# A nanobody against a Hymenobacter ASCH/PUA domain-containing protein

The surface covered by this nanobody joined two features of its target, an ASCH/PUA domain-containing protein from Hymenobacter: a lysine-bearing helix and a neighbouring stretch of β-strand, with loops at the margins.

Target sequence: MTTSLTSYSDAIAPQFQITDPTHRQTHDLKTWPECFAAVKAGNKPFDVRRNEENFQVGDLLMLREFDPDTEQYTGRTITRWVSYVLQGGLFGVQPDWCVLGFSELAPIPTGMTDIRLW

Starting nanobody: QVQLQESGGGLVQPGGSLRLSCAASGFTSRIQSMGWFRQAPGKEREFVAASLIVLGKTNYADSVKGRFTISTDNAKNTVYLQMNSLNSGDTAVYYCAADKSSSDNPDLEENYDYWGQGTQVTVSS

Computed backbone of the complex, before any changes:
């Protein structure tokens, strides 16, 4: 009932802090402007790519906007948490590829990195 | 839809302090950056401070460094601006801004999609 905070800074612990010890690693993902806009709008809550970085549920994704016309990062970034990993080899996804589901909230750890749908 | 509501503005003597608040509501997604801008009569709106919430970084305009402190309450999607040692140059309408992304250039208005209506701060001698 009376758990009190001792300072103002103790009351603001950001859920999405990069240095939060509850996430295992952070991935920088180059993101083209059209995809960046779709993610920002909430229309594209996934990414499909080679699983070269051992993506795990609970990892942090830094989707960094990259403009192919200027060949430069724009400096804009969207942060997401990996909420689901569908490993390739099924459903037409190549074996060393994966589908990353991601969300705006840190997922509750479930250990669901190797899910069989059947 | 995110709506931003500023509060805490008012009249204060030089050397005084004020604390501004900006509460975000009606959101369907998490805010990743929040900031404060201000506009004095007849001037362009200028950057004051920003908190890049996910990146854990704060930025301040040179004119307010050491006097103003930005902080956030992420559980309530609220940003604060503690303003100390106020002078007449701080008289302005203060606007809260927010975005669903972060930027390396948090001082640019174009990087914020959501804006509050503003709250007046007047420092008079």
């Amino acid at each position: 009932m009376t758990t009190s905070l001792t300072s103002y800074s103790d009351a603001i612990a950001p859920q999405f802090q990069i240095t939060d010890p509850t996430h295992r690693q952070t991935h920088d993902l180059k993101t083209w402007p059209e995809c960046f806009a779709a993610v920002k709008a909430g229309n594209k809550p996934f990414d499909v790519r080679r699983n070269e970085e051992n993506f795990q549920v609970g990892d942090l994704l830094m989707l960094r906007e990259f403009d192919p016309d200027t060949e430069q990062y724009t400096g804009r970034t969207i942060t997401r948490w990996v909420s689901y990993v569908l490993q390739g080899g099924l459903f037409g996804v190549q074996p060393d590829w994966c589908v990353l589901g991601f969300s705006e909230l840190a997922p509750i750890p479930t250990g669901m990195t190797d899910i069989r749908l059947w | 839809q995110v709506q931003l509501q500023e509060s805490g503005g008012g009249l204060v003597q030089p050397g005084g302090s004020l604390r501004l608040s900006c509460a975000a509501s009606g959101f369907t997604s998490r805010i990743q950056s929040m900031g404060w801008f201000r506009q004095a009569p007849g001037k362009e709106r200028e950057f004051v401070a920003a908190s890049l919430i996910v990146l854990g970084k704060t930025n301040y305009a040179d004119s307010v460094k050491g006097r103003f402190t930005i902080s956030t309450d992420n559980a309530k999607n609220t940003v604060y601006l503690q303003m100390n040692s106020l002078n007449s140059g701080d008289t302005a309408v203060y606007y809260c801004a927010a975005d669903k992304s972060s930027s390396d250039n948090p001082d640019l208005e174009e990087n914020y999609d959501y804006w509050g209506q503003g709250t007046q701060v007047t420092v008079s001698s």

Every structure and binding outcome described here came from computation, and none from experiment. Residues are numbered sequentially along each chain, without an antibody numbering scheme. All swaps were made in the binder, and each design was built on and compared with the incumbent, the best design up to that point.

## 1. S101E + D113Y

In CDR3, S101 grazed target F36, K40 and R76 to I78, while D113 formed a salt bridge with K40. Compared with the incumbent, the binder carrying both swaps showed a large loss of predicted affinity. No reliable pose emerged. Removing the salt bridge or crowding position 101 could each have been responsible.

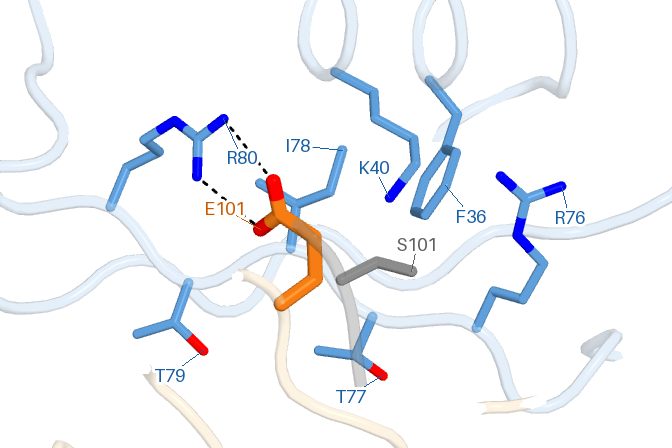
S101E near target F36, K40 and R76 to R80, with the old side chain gray, the new one orange and target residues blue. Only one of the repeated predictions is pictured each time, with dashes for its possible hydrogen bonds; only those that persist from model to model count as bonds in the text.

## 2. D113T

This swap replaced only D113, the CDR3 aspartate paired with target K40. It strongly disfavored modelled binding and left the nanobody without a dependable placement. Threonine can form hydrogen bonds but carries no charge, which suggested that the lysine needed an anionic partner here.

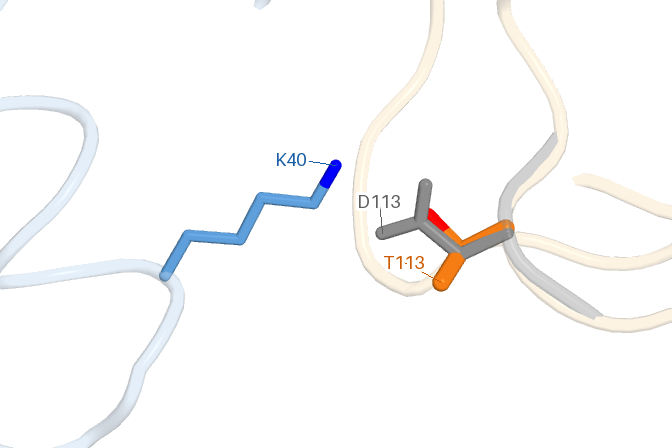
D113T beside target K40, overlaid on the incumbent's pose.

## 3. Q32W + L55Y

Q32 in CDR1 lay against target T79 and hydrogen-bonded to its backbone, while L55 in CDR2 rested on target M62. In the model, the two aromatics appeared to leave the binder much worse at binding. The complex became uncertain, perhaps through added bulk or loss of the glutamine amide.

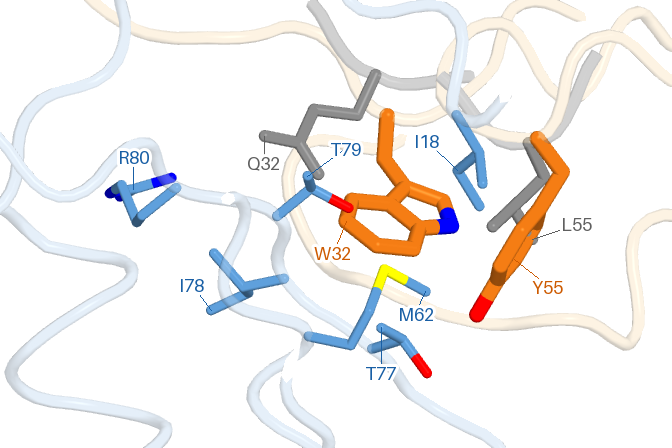
Q32W + L55Y near target I18, M62 and T79, overlaid on the incumbent's pose.

## 4. S101Y + S103K

Both CDR3 serines made only glancing contact, S101 between the target's helix and strand, and S103 with target G75 and R76. The pair of swaps was a large predicted loss for binding, with no credible pose. Tyrosine may have lacked room, or the new lysine may have been repelled by R76.

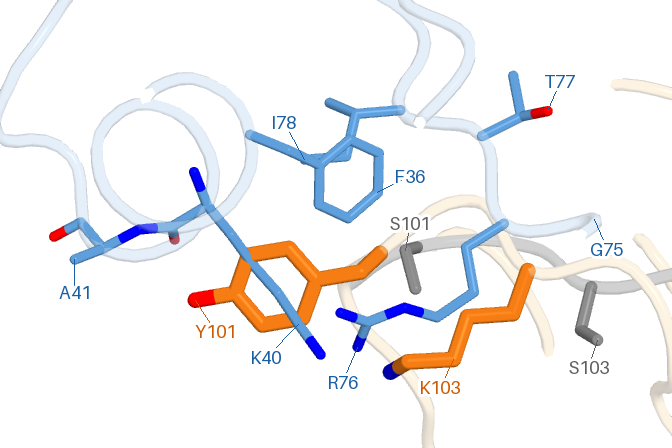
S101Y + S103K near target F36, K40, G75 and R76, overlaid on the incumbent's pose.

## 5. D99Y

D99 in CDR3 supplied the other salt bridge to target K40. Relative to the incumbent, the D99Y binder showed a steep drop in computed affinity and could not be placed reliably. Together with design 2, this suggested that K40 needed both carboxylates, although tyrosine's bulk may also have mattered.

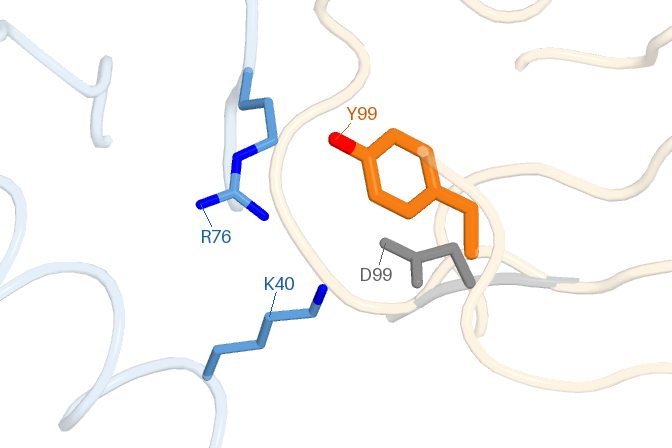
D99Y near target K40 and R76, overlaid on the incumbent's pose.

## 6. K100G + S101D

In CDR3, K100 lay against target K40, and S101 brushed the same residue and its surroundings. These swaps heavily disfavored predicted binding, and no convincing complex formed. Glycine removed a packing side chain and may have loosened the loop, while aspartate may have been costly to strip of water.

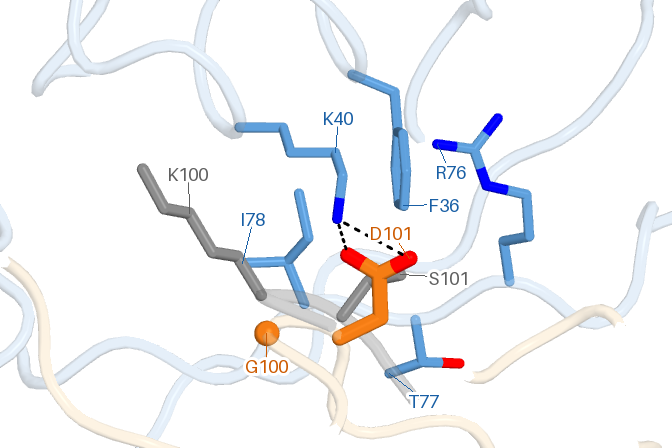
K100G + S101D near target F36, K40 and R76 to I78.

## 7. Q32S

Here CDR1 residue Q32, which bonded to the backbone of target T79, was changed alone. In the model, serine appeared to make the binder far poorer at binding, with no trustworthy pose. Although still polar, it was probably too short to reproduce glutamine's hydrogen bond and packing.

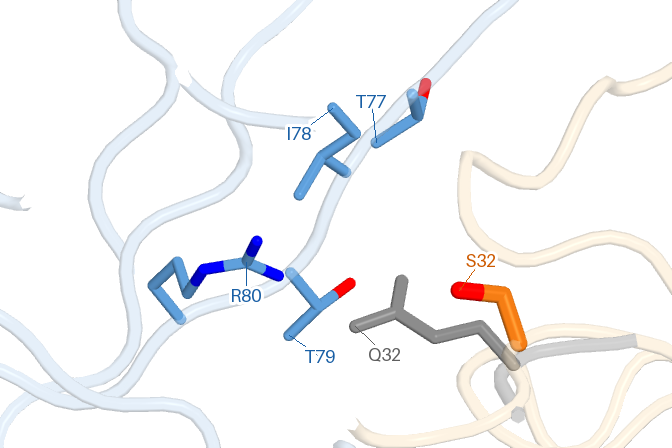
Q32S beside target T77 to R80, overlaid on the incumbent's pose.

## 8. S102H + D104V

CDR3 residues S102 and D104 made backbone-to-backbone hydrogen bonds with target T77 and G75, respectively, and D104 also nestled against G75. Swapping both was a severe loss for computed binding and left the geometry unresolved. Such bonds require no particular side chain, but the replacements may have disturbed the loop shape that aligned them.

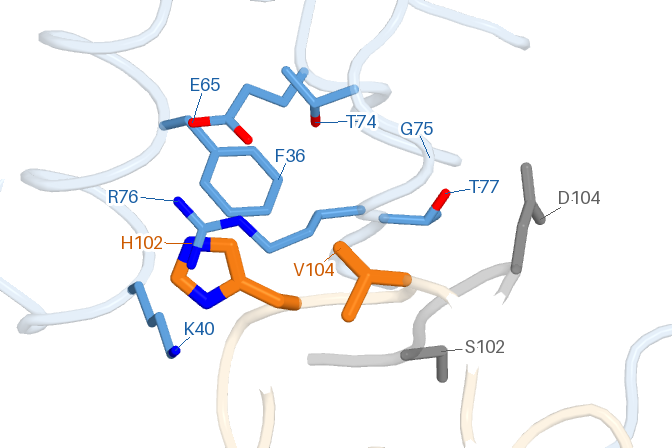
S102H + D104V near target T74 to T77, overlaid on the incumbent's pose.

## 9. S29M + S101A

S29 in CDR1 only skimmed target E104, and S101 in CDR3 lightly touched the helix and strand. Against the incumbent, the binder carrying these swaps showed a gain in predicted affinity, and both were carried forward.

The pose shifted, with M29 settling against target G42 and E104, and A101 against target F36 and K40. Methionine offered flexible reach, while alanine's methyl group plausibly suited the aromatic ring and the lysine's hydrocarbon stem. Neither swap was tested alone, so the credit could not be divided.

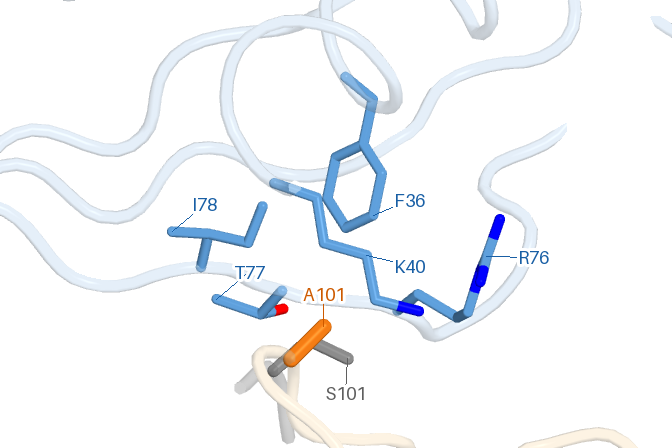
S101A near target F36, K40 and R76 to I78.

## 10. V54S + L55Q

In CDR2, V54 leaned on target T79 and L55 on target M62. The polar replacements had an essentially neutral influence on modelled binding, and the incumbent stayed. In a different pose, S54 hydrogen-bonded to T79 and Q55 still lay against M62. This loop apparently accepted either kind of chemistry.

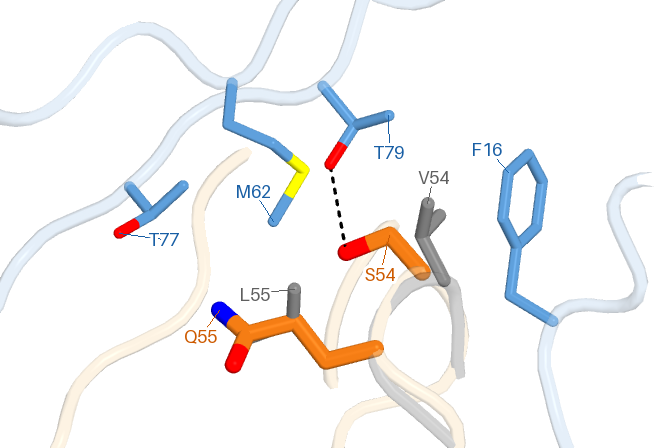
V54S + L55Q near target F16, M62, T77 and T79, with the incumbent overlaid on the new pose.

## 11. A101F + D113A

A101 fitted against target F36 and K40, and D113 paired with the charge of K40. In the model, these CDR3 swaps appeared to leave the binder far less able to bind, with no reliable pose. Given design 2, losing the aspartate could have sufficed, though phenylalanine may also have been too large.

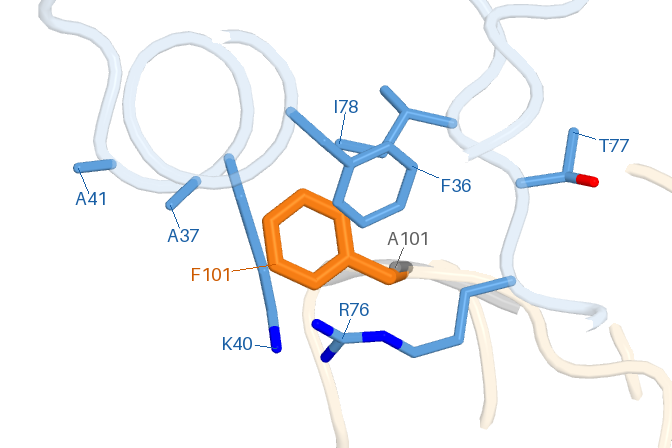
A101F near target F36, K40 and I78, overlaid on the incumbent's pose.

## 12. S102L

S102 in CDR3 held target T77 through a bond between their backbones. S102L was roughly binding-neutral in the prediction and was not kept. That bond survived a shift in pose, leucine packed against T77, and binder Q32 gained a hydrogen bond to target T79. The added contacts brought no clear benefit, suggesting that the backbone did the main work here.

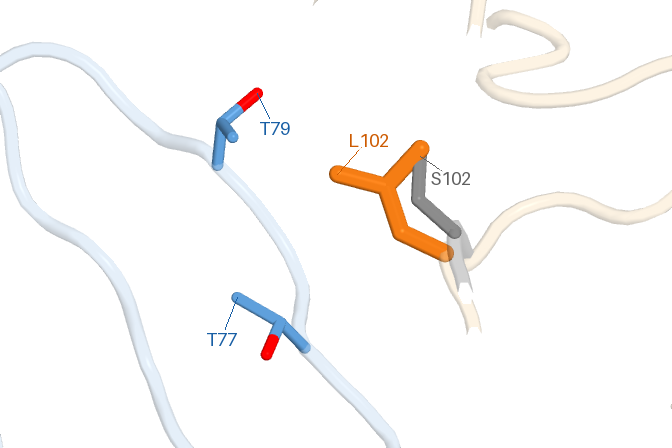
S102L beside target T77 and T79, with the incumbent overlaid on the new pose.

## 13. M29Y

M29 in CDR1 rested against target G42 and E104. Compared with the incumbent, the M29Y binder showed a loss of predicted affinity. In a shifted pose, tyrosine kept both contacts and added a hydrogen bond to the G42 backbone, so the contacts did not explain the decline. A rigid ring may have fitted less comfortably than methionine.

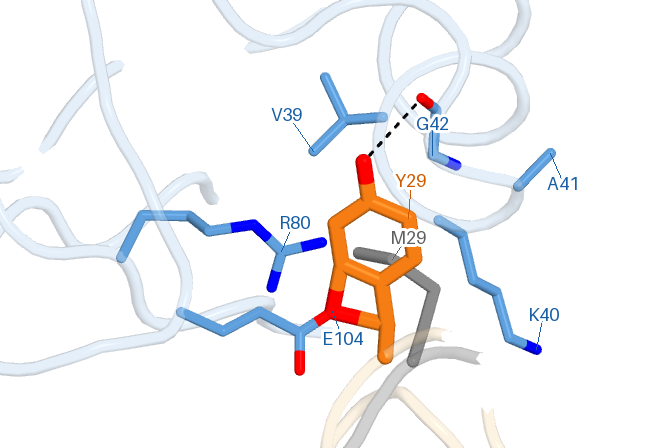
M29Y near target V39 to G42, R80 and E104.

## 14. L52E

L52 in CDR2 had no persistent contact with the target. Its replacement by glutamate favored predicted binding, and this design became the incumbent.

E52 made no lasting contact either, but the pose shifted. Binder R30 now touched target L105, binder V54 reached target W81, and binder S102 gained a further hydrogen bond to the backbone of target T77. The benefit was probably indirect, arising from loop conformation or overall charge.

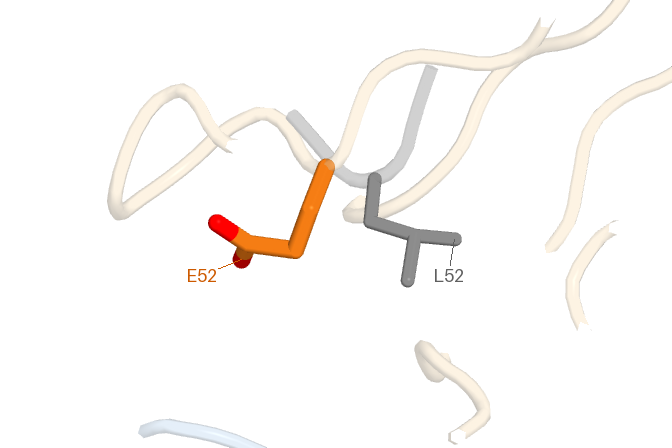
L52E, with no target residue close enough to be drawn.

## 15. R30L + A101H

R30 in CDR1 bonded through its backbone to target E104 and lay against E104 and L105, while A101 in CDR3 touched target F36 and K40. In the model, the swaps appeared to leave a much weaker binder, with no dependable placement. Histidine may have crowded position 101, or leucine may have failed to replace arginine's long reach.

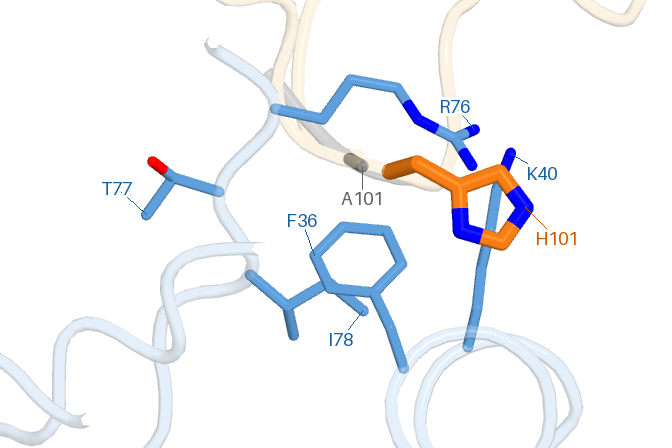
A101H near target F36, K40 and R76 to I78, overlaid on the incumbent's pose.

## 16. Q32E + D104I

Q32 in CDR1 engaged target T79 and D104 in CDR3 engaged target G75, each by packing and a hydrogen bond to the backbone. The combination was a loss for predicted binding and was set aside.

In a shifted pose, I104 retained the G75 contacts. E32 kept glutamine's contacts and added another hydrogen bond to T79, packing against target I78 and a salt bridge with target R80. Binder R30 gained hydrogen bonds to T79, but left target L105 and approached the like charge of R80. That rearrangement, or the loss of the D104 carboxylate, may have outweighed the new bonds.

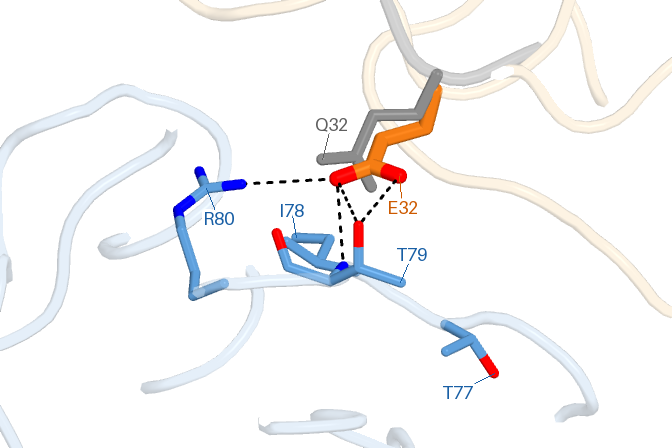
Q32E beside target T77 to R80.

## What the target asked of a binder

The best binder was design 14, carrying S29M + L52E + S101A. Its predicted binding was far better than that of the starting nanobody, and its interface was modelled with moderate confidence.

Final nanobody: QVQLQESGGGLVQPGGSLRLSCAASGFTMRIQSMGWFRQAPGKEREFVAASEIVLGKTNYADSVKGRFTISTDNAKNTVYLQMNSLNSGDTAVYYCAADKASSDNPDLEENYDYWGQGTQVTVSS

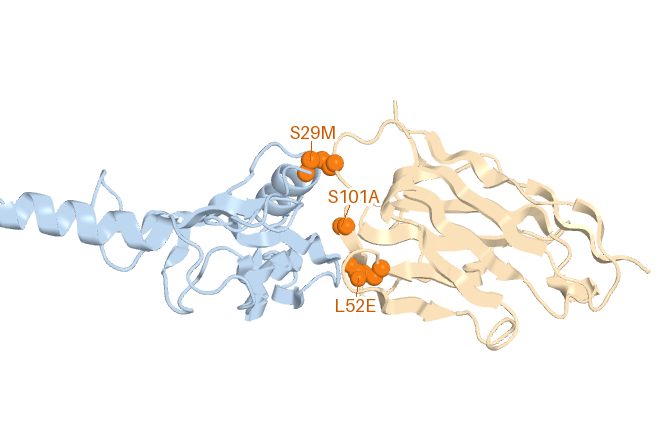
The final complex, with the target pale blue, the binder pale orange and the side chains changed from the start shown as orange spheres.

At the target's helix, the predictions favored aspartates at binder positions 99 and 113 around K40, with binder K100 alongside and a small alanine at 101 against target F36. Along the strand, they favored glutamine at binder position 32 to reach the backbone of target T79, and a CDR3 backbone aligned at 102 and 104 with target T77 and G75. Near target E104, methionine was preferred to tyrosine at binder position 29, next to the retained R30. Glutamate at 52 seemed to help indirectly, while polar residues at 54 and 55 and leucine at 102 were tolerated.

The predictions argued against removing either partner of target K40 or shortening binder Q32. Bulky or acidic residues at 101 also warranted caution, although each was tried only alongside another swap. Extra contacts alone were no assurance of better predicted binding.